Minibinder mutations against putidaredoxin

Putidaredoxin, a bacterial iron-sulfur electron carrier, presents a site that mixes acidic side chains, methionines and cysteine-bearing loops. A binder has to cover the nonpolar parts while compensating for the water it strips from charges and exposed backbone.

Target sequence: MSQEIILHYKSADGTIRTVDARVGDSVMDTAVQNDVDEVVAECGGSLICATCHVYLDESTAALFAEPDDMELEMLEGVAAERRENSRLSCQLIIKPELAGHTIETPERQ

Starting binder, 89 residues: SRKEFFREYAPKNLSDREAEEIADAAYFRVLRLDSPKKARRIAEIGAYFVGFQHPDKVRELRDRFKRSGHRFGDVAVEAIDEVLADLAQ

Structure prediction before any mutation:
Amino acid sequence: MSQEIILHYKSADGTIRTVDARVGDSVMDTAVQNDVDEVVAECGGSLICATCHVYLDESTAALFAEPDDMELEMLEGVAAERRENSRLSCQLIIKPELAGHTIETPERQ
Amino acid sequence: SRKEFFREYAPKNLSDREAEEIADAAYFRVLRLDSPKKARRIAEIGAYFVGFQHPDKVRELRDRFKRSGHRFGDVAVEAIDEVLADLAQ
Repeated sequence: MSQEIILHYKSADGTIRTVDARVGDSVMDTAVQNDVDEVVAECGGSLICATCHVYLDESTAALFAEPDDMELEMLEGVAAERRENSRLSCQLIIKPELAGHTIETPERQ
Repeated sequence: SRKEFFREYAPKNLSDREAEEIADAAYFRVLRLDSPKKARRIAEIGAYFVGFQHPDKVRELRDRFKRSGHRFGDVAVEAIDEVLADLAQ
């Protein structure tokens, strides 16, 4: 049985998109499926394009494991500012605890 | 080593088409970046991901950057040449 949760995407200008997210999908796939244009998966999730960059606030980041060494390498190539709370959203799998949380998208990919 | 690090993470069992898709993604990503450091990193990653199984496609990617005229083409070529040298050892 697929569980769905509410997830918010906040763009750099403060605009918020609210979507239904399926538990088990990635944050990236959810954004693409709901036309959140600030997340661009042009390379089909190969990681090399690094166009799925997002920022997580502290409470949201706590829901996920720290990025592994490969994600850290890929984050060196994101177009926008790399911050300590940067993640690649293809690595973030929707879980029930993410309900109601907000994912911040960068000004560009 | 960088070679051993990328060997652990690089995709396995890449078809020609899959290798071309990764090389294309790396190429077009570099063209959109605003920093030579970022461009160098993406070119390096792409070259390792493809080069364990398809070194011919890495050489094609290098040639593509040489033809590009892009401000980061030279930095990408340098990164790719270093990867090719590392893979040959």

All structures here are computed, as is every verdict on whether a mutation helps, harms or preserves binding. Mutations are always in the binder, and each mutant is made from and compared with the baseline, the best design so far.

R41H replaces a helix 3 arginine that forms a salt bridge with target E73 and lies against E76. The modelled interface improves. Histidine touches both glutamates and hydrogen-bonds to the E73 backbone, so a compact polar ring may fit here better than a long, flexible cation. R41H enters the baseline.

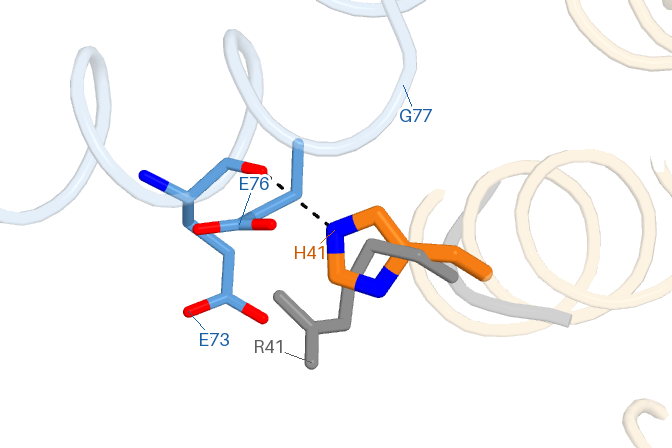
R41H near target E73, E76 and G77, with the old side chain gray, the new one orange and target residues blue. Throughout, dashed lines are the polar contacts of just the one model drawn; the text goes by what most predictions agree on, which may be fewer bonds.

A25Y enlarges a helix 2 alanine that touches target C43. The calculation is essentially indifferent, and the baseline stands. Tyrosine also reaches target I48, but binder R29 loses its packing against target C49, so gains and losses may cancel.

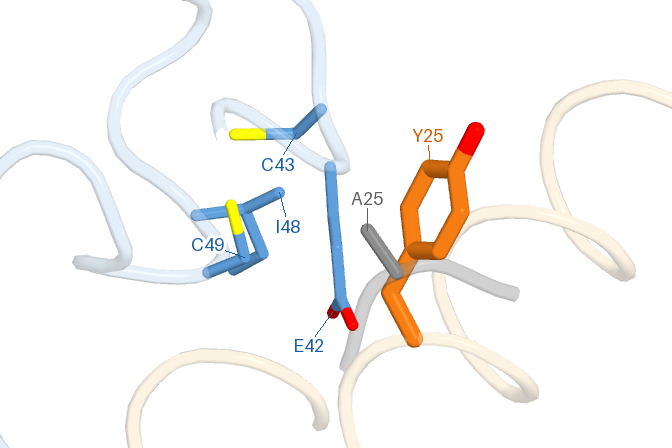
A25Y beside target E42, C43, I48 and C49.

F5V/Y9Q/R32E/G46D alters two helix 1 aromatics resting on target M70, an arginine paired with target E42, and a glycine grazing target I48. The calculation strongly disfavors it and finds no reliable binding mode. Lost nonpolar cover and added acids facing an acidic target are plausible causes, though they cannot be separated.

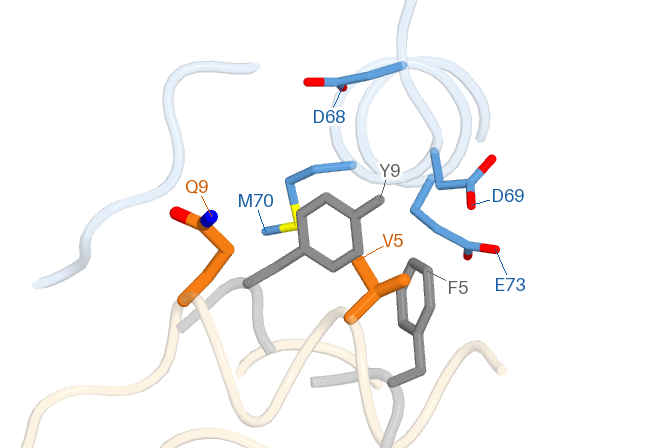
F5V and Y9Q with target D68, D69, M70 and E73.

In F6Y/A26L/D34K/I45K, the original F6 touches target M70 and E73, A26 skims I48, D34 pairs with R108, and I45 sits among I48, M70 and M74. Predicted binding falls sharply, and the binder's placement becomes uncertain. Lysine may be costly both in a hydrophobic patch and opposite an arginine, but no single mutation can be blamed.

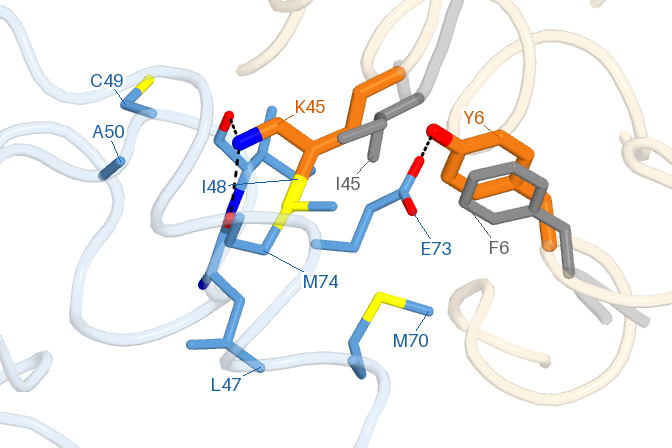
I45K and F6Y with target I48, M70, E73 and M74.

Y9L changes a helix 1 tyrosine lying on target M70. The modelled interface deteriorates. Leucine reaches target D69 and M70, yet binder F5 and F6 both lose M70, suggesting that the tyrosine helps organize the aromatic cluster around this methionine.

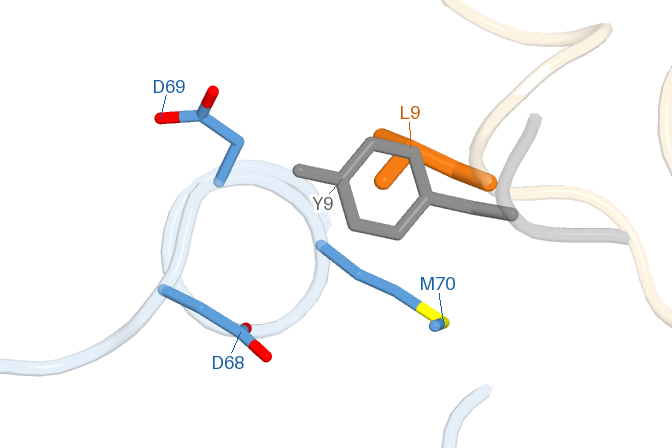
Y9L next to target D68, D69 and M70.

K38Y replaces a helix 3 lysine that hydrogen-bonds to the backbone of target V78 and A79. It is predicted to diminish binding greatly, and no dependable complex emerges. A rigid phenol probably cannot reproduce the ammonium group's bonds to neighboring carbonyls.

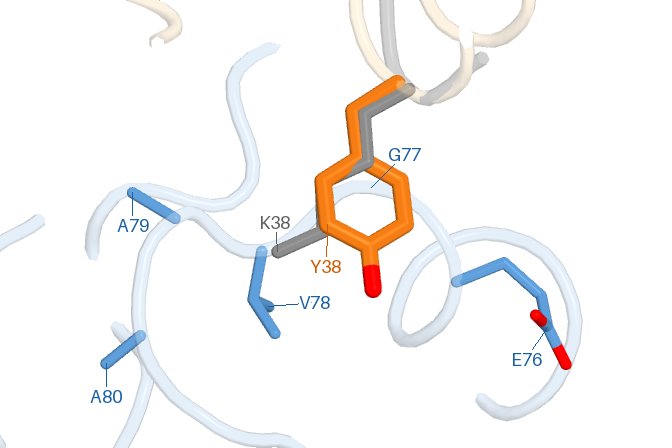
K38Y alongside target E76 through A80.

R29V/R32K/K38M/I45Y changes four contacts: R29 bonds to the target backbone at C49, A50 and G77, R32 pairs with E42, K38 bonds to V78 and A79, and I45 meets I48, M70 and M74. The mutant is heavily disfavored by the calculation. With no trustworthy structure, the loss of backbone hydrogen bonds is only one candidate explanation.

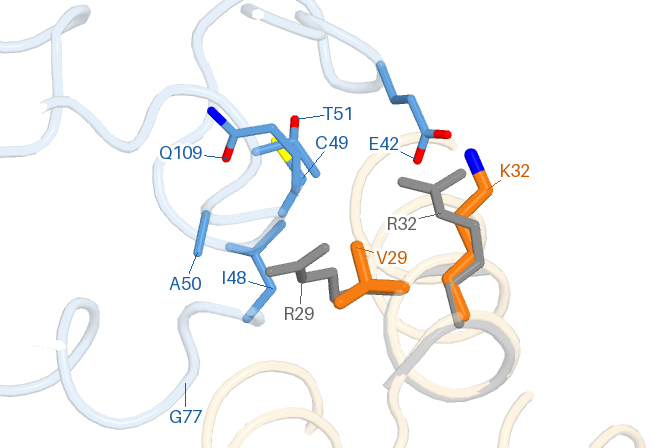
R29V and R32K laid onto the baseline pose, near target E42, C49, A50 and G77.

K38M by itself removes the amine that engages the target backbone at V78 and A79. Computed binding drops steeply, leaving the pose unresolved. Methionine is similar in length but has no charge or side-chain donor, so this result and K38Y both point to a need for the ammonium group.

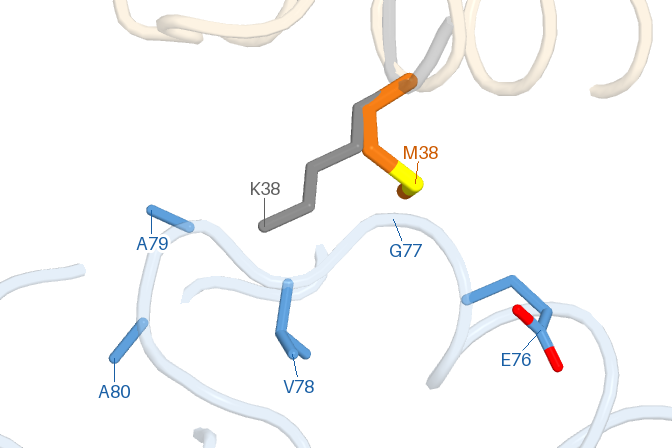
K38M superposed on the baseline pose, beside target E76 through A80.

F6R/A26Y/R32K/G46W replaces the phenylalanine on target M70 and E73, the arginine paired with E42, and two small residues at the edge of target I48. The modelled interface deteriorates severely, with no settled orientation. Large rings may crowd I48, although the other mutations could matter as much.

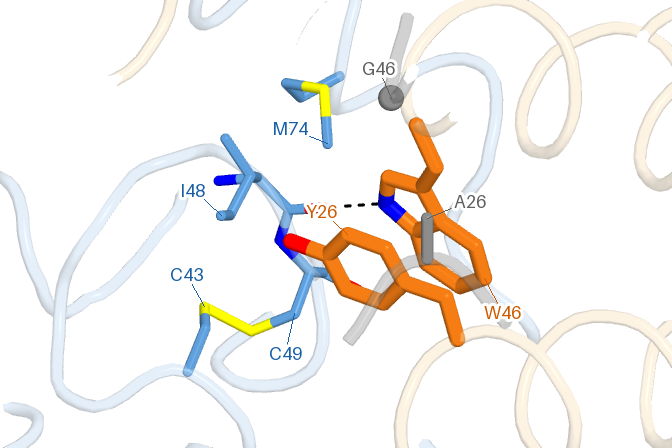
A26Y and G46W around target C43, I48, C49 and M74.

R29L exchanges the helix 2 arginine that bonds to the backbone of target C49, A50 and G77 and leans on C49 and T51. This is predicted to boost binding. Leucine gives up those bonds and touches target I48, while binder I45 regains contact with target E73. The arginine's hydrogen bonds may not have repaid the cost of burying its charge. The baseline becomes R29L/R41H.

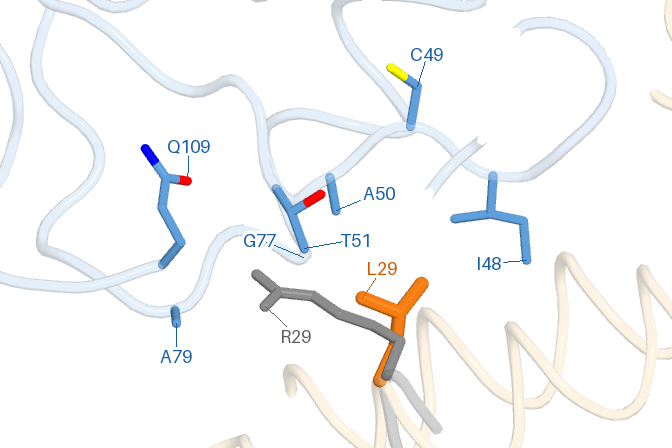
R29L among target I48, C49, A50, T51 and G77.

A25Y returns on this baseline, where the alanine has no persistent target partner. The calculation disfavors it. Tyrosine meets target E42 and C43, but binder I45 loses target M70 and E73, perhaps because accommodating the ring shifts helix 3.

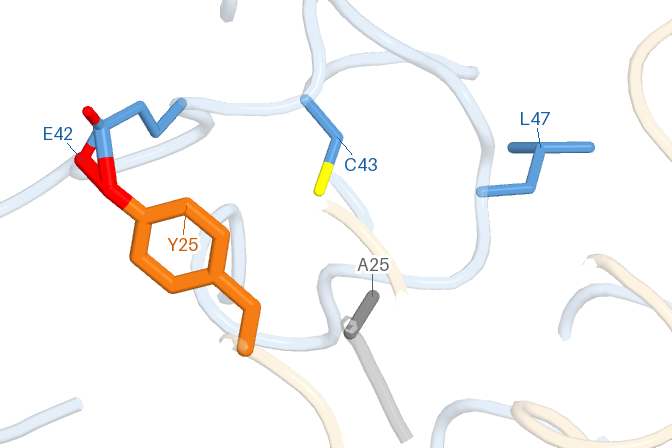
A25Y facing target E42, C43 and L47.

D16P/E20L/A25Y/V75A changes three helix 2 residues and one in helix 5, none in regular contact with the target. The modelled interface improves greatly. Y25 now hydrogen-bonds to the backbone of target E42 and A50 and nestles against E42, C43, G44 and L47, while binder F28 gains contact with E42. The other three new residues still have no lasting target partner. Since A25Y alone is disfavored on the same baseline, one or more of them may help seat the ring indirectly, though the contacts do not show how. All four are carried forward.

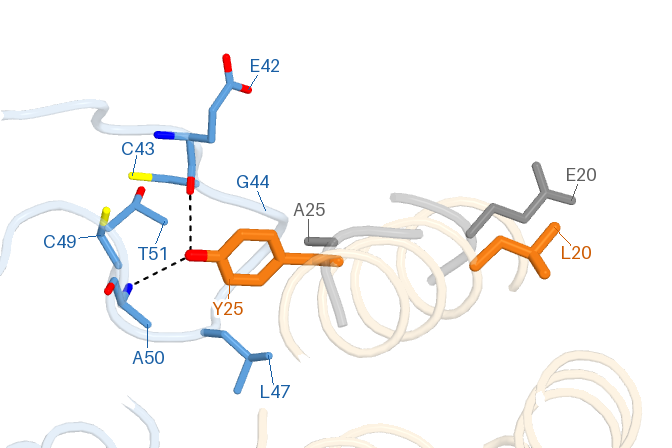
A25Y and E20L, with target E42, C43, G44, L47 and A50.

L29V shortens the leucine now resting against target A50. Expected binding is much diminished. Valine only brushes target T51, binder Y25 loses target G44 and L47, and binder F28 loses E42. Leucine's reach seems to support this whole patch in a way that hydrophobicity alone does not.

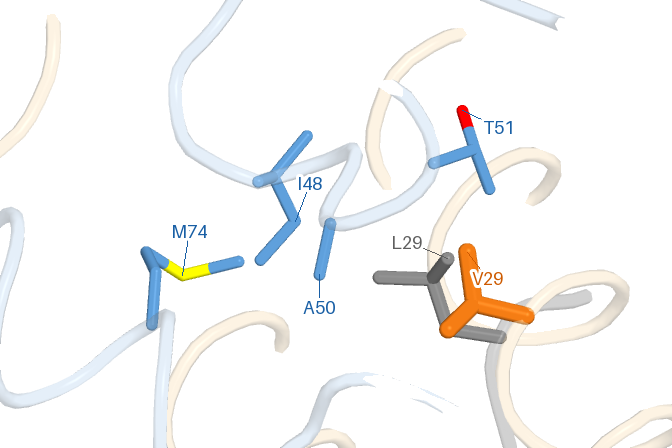
L29V near target I48, A50, T51 and M74.

R2K swaps the cation in helix 1's salt bridge to target E73. The calculation comes down strongly against it and cannot place the binder with confidence. Charge alone appears insufficient, and arginine's length or forked hydrogen-bonding group may be needed.

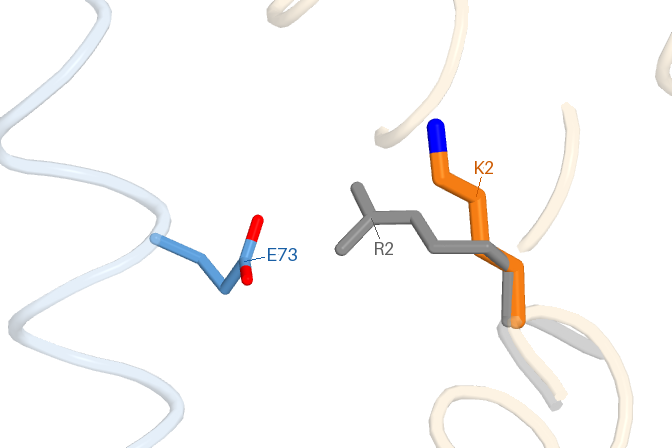
R2K overlaid on the baseline pose, opposite target E73.

F5L replaces the helix 1 ring that covers target D69, M70 and E73. Predicted binding is about unchanged, and the baseline keeps F5. Leucine retains the same partners, and binder Y9 gains a hydrogen bond to target D68. Nonpolar bulk apparently matters more here than aromaticity.

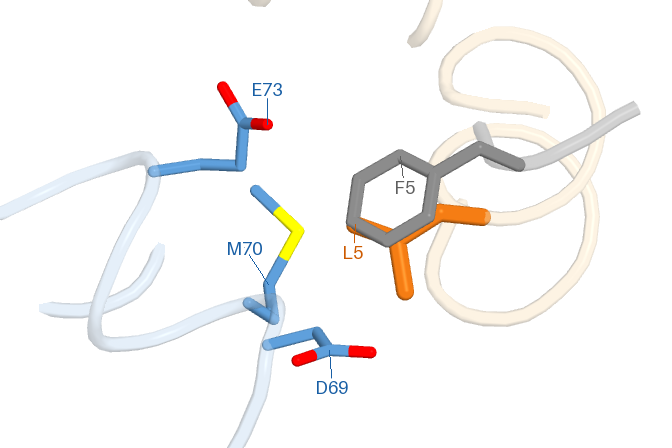
F5L against target D69, M70 and E73.

F28P substitutes the helix 2 phenylalanine that leans on target E42. The modelled interface deteriorates markedly. Proline holds no contact with the target, and binder Y25 loses target G44, L47 and its bond to A50. Both the missing ring and distortion of the helix could contribute.

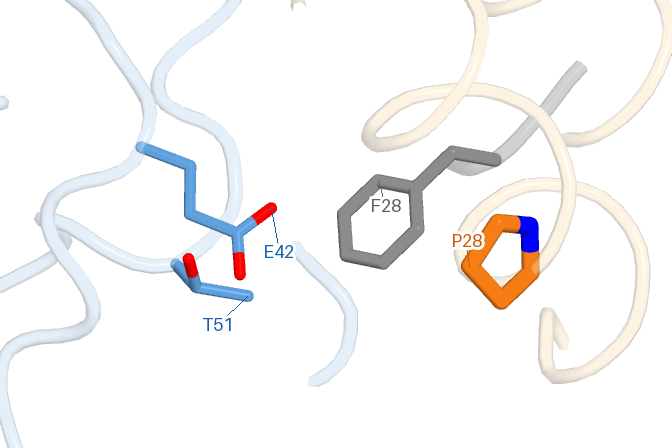
F28P beside target E42 and T51.

L33P alters a loop leucine touching target A79. It is predicted to diminish binding. Proline only grazes target G77 and A79, while binder K38 gains contact with G77 but loses its bond to A79. A stiffer loop may misalign that lysine.

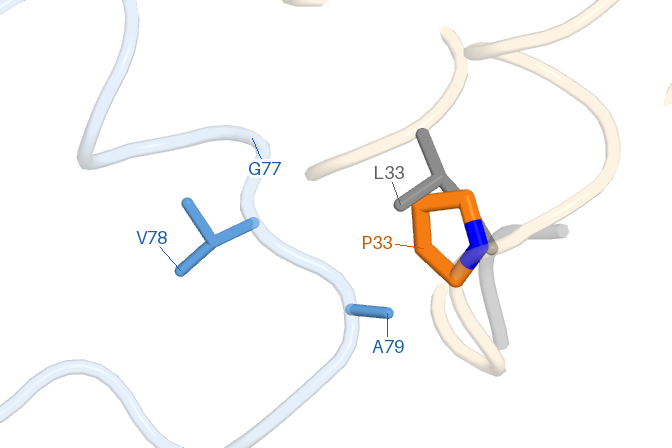
L33P next to target G77, V78 and A79.

Y25L replaces the tyrosine bonded to the backbone of target E42 and A50 and fitted against E42, C43, G44 and L47. It is strongly disfavored by the calculation, which yields no convincing complex. Leucine lacks both the hydroxyl and the flat ring, and this baseline probably depends on one or both.

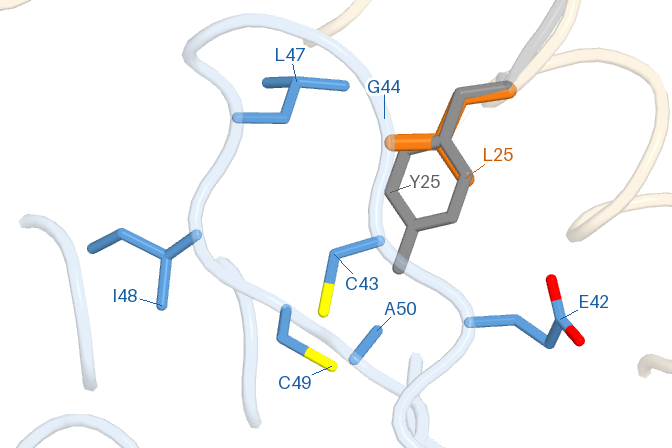
Y25L amid target E42, C43, G44, L47 and A50.

The best design overall is D16P/E20L/A25Y/R29L/R41H/V75A, which has a confidently modelled interface and is predicted to bind far better than the start.

Final sequence: SRKEFFREYAPKNLSPREALEIADYAYFLVLRLDSPKKARHIAEIGAYFVGFQHPDKVRELRDRFKRSGHRFGDAAVEAIDEVLADLAQ

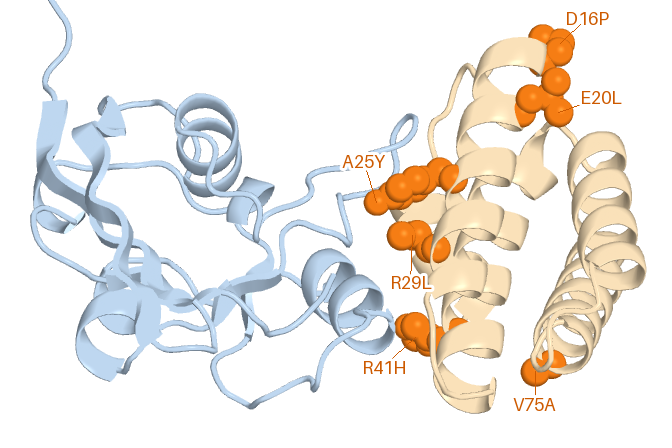
The final complex, with the target pale blue, the binder pale orange and side chains that differ from the start as orange spheres.

The predictions favor a binder that surrounds target M70 with largely nonpolar side chains, here F5, F6, Y9, I45 and F49. Leucine is tolerated at binder position 5 but disfavored at 9. Target E73 is best met by arginine at binder position 2 and histidine at 41, and the target backbone from V78 to A80 by lysine at 38, with leucine nearby at 33. Against the target's cysteine-bearing loop, the calculation prefers binder L29, F28 and Y25, with the tyrosine paying off only in the company of D16P/E20L/V75A. It argues against proline at 28 or 33, valine or arginine at 29, lysine at 2 and loss of the amine at 38. Larger side chains at 26 and 46, and lysine or tyrosine at 45, also look risky, though that evidence comes only from combined mutations.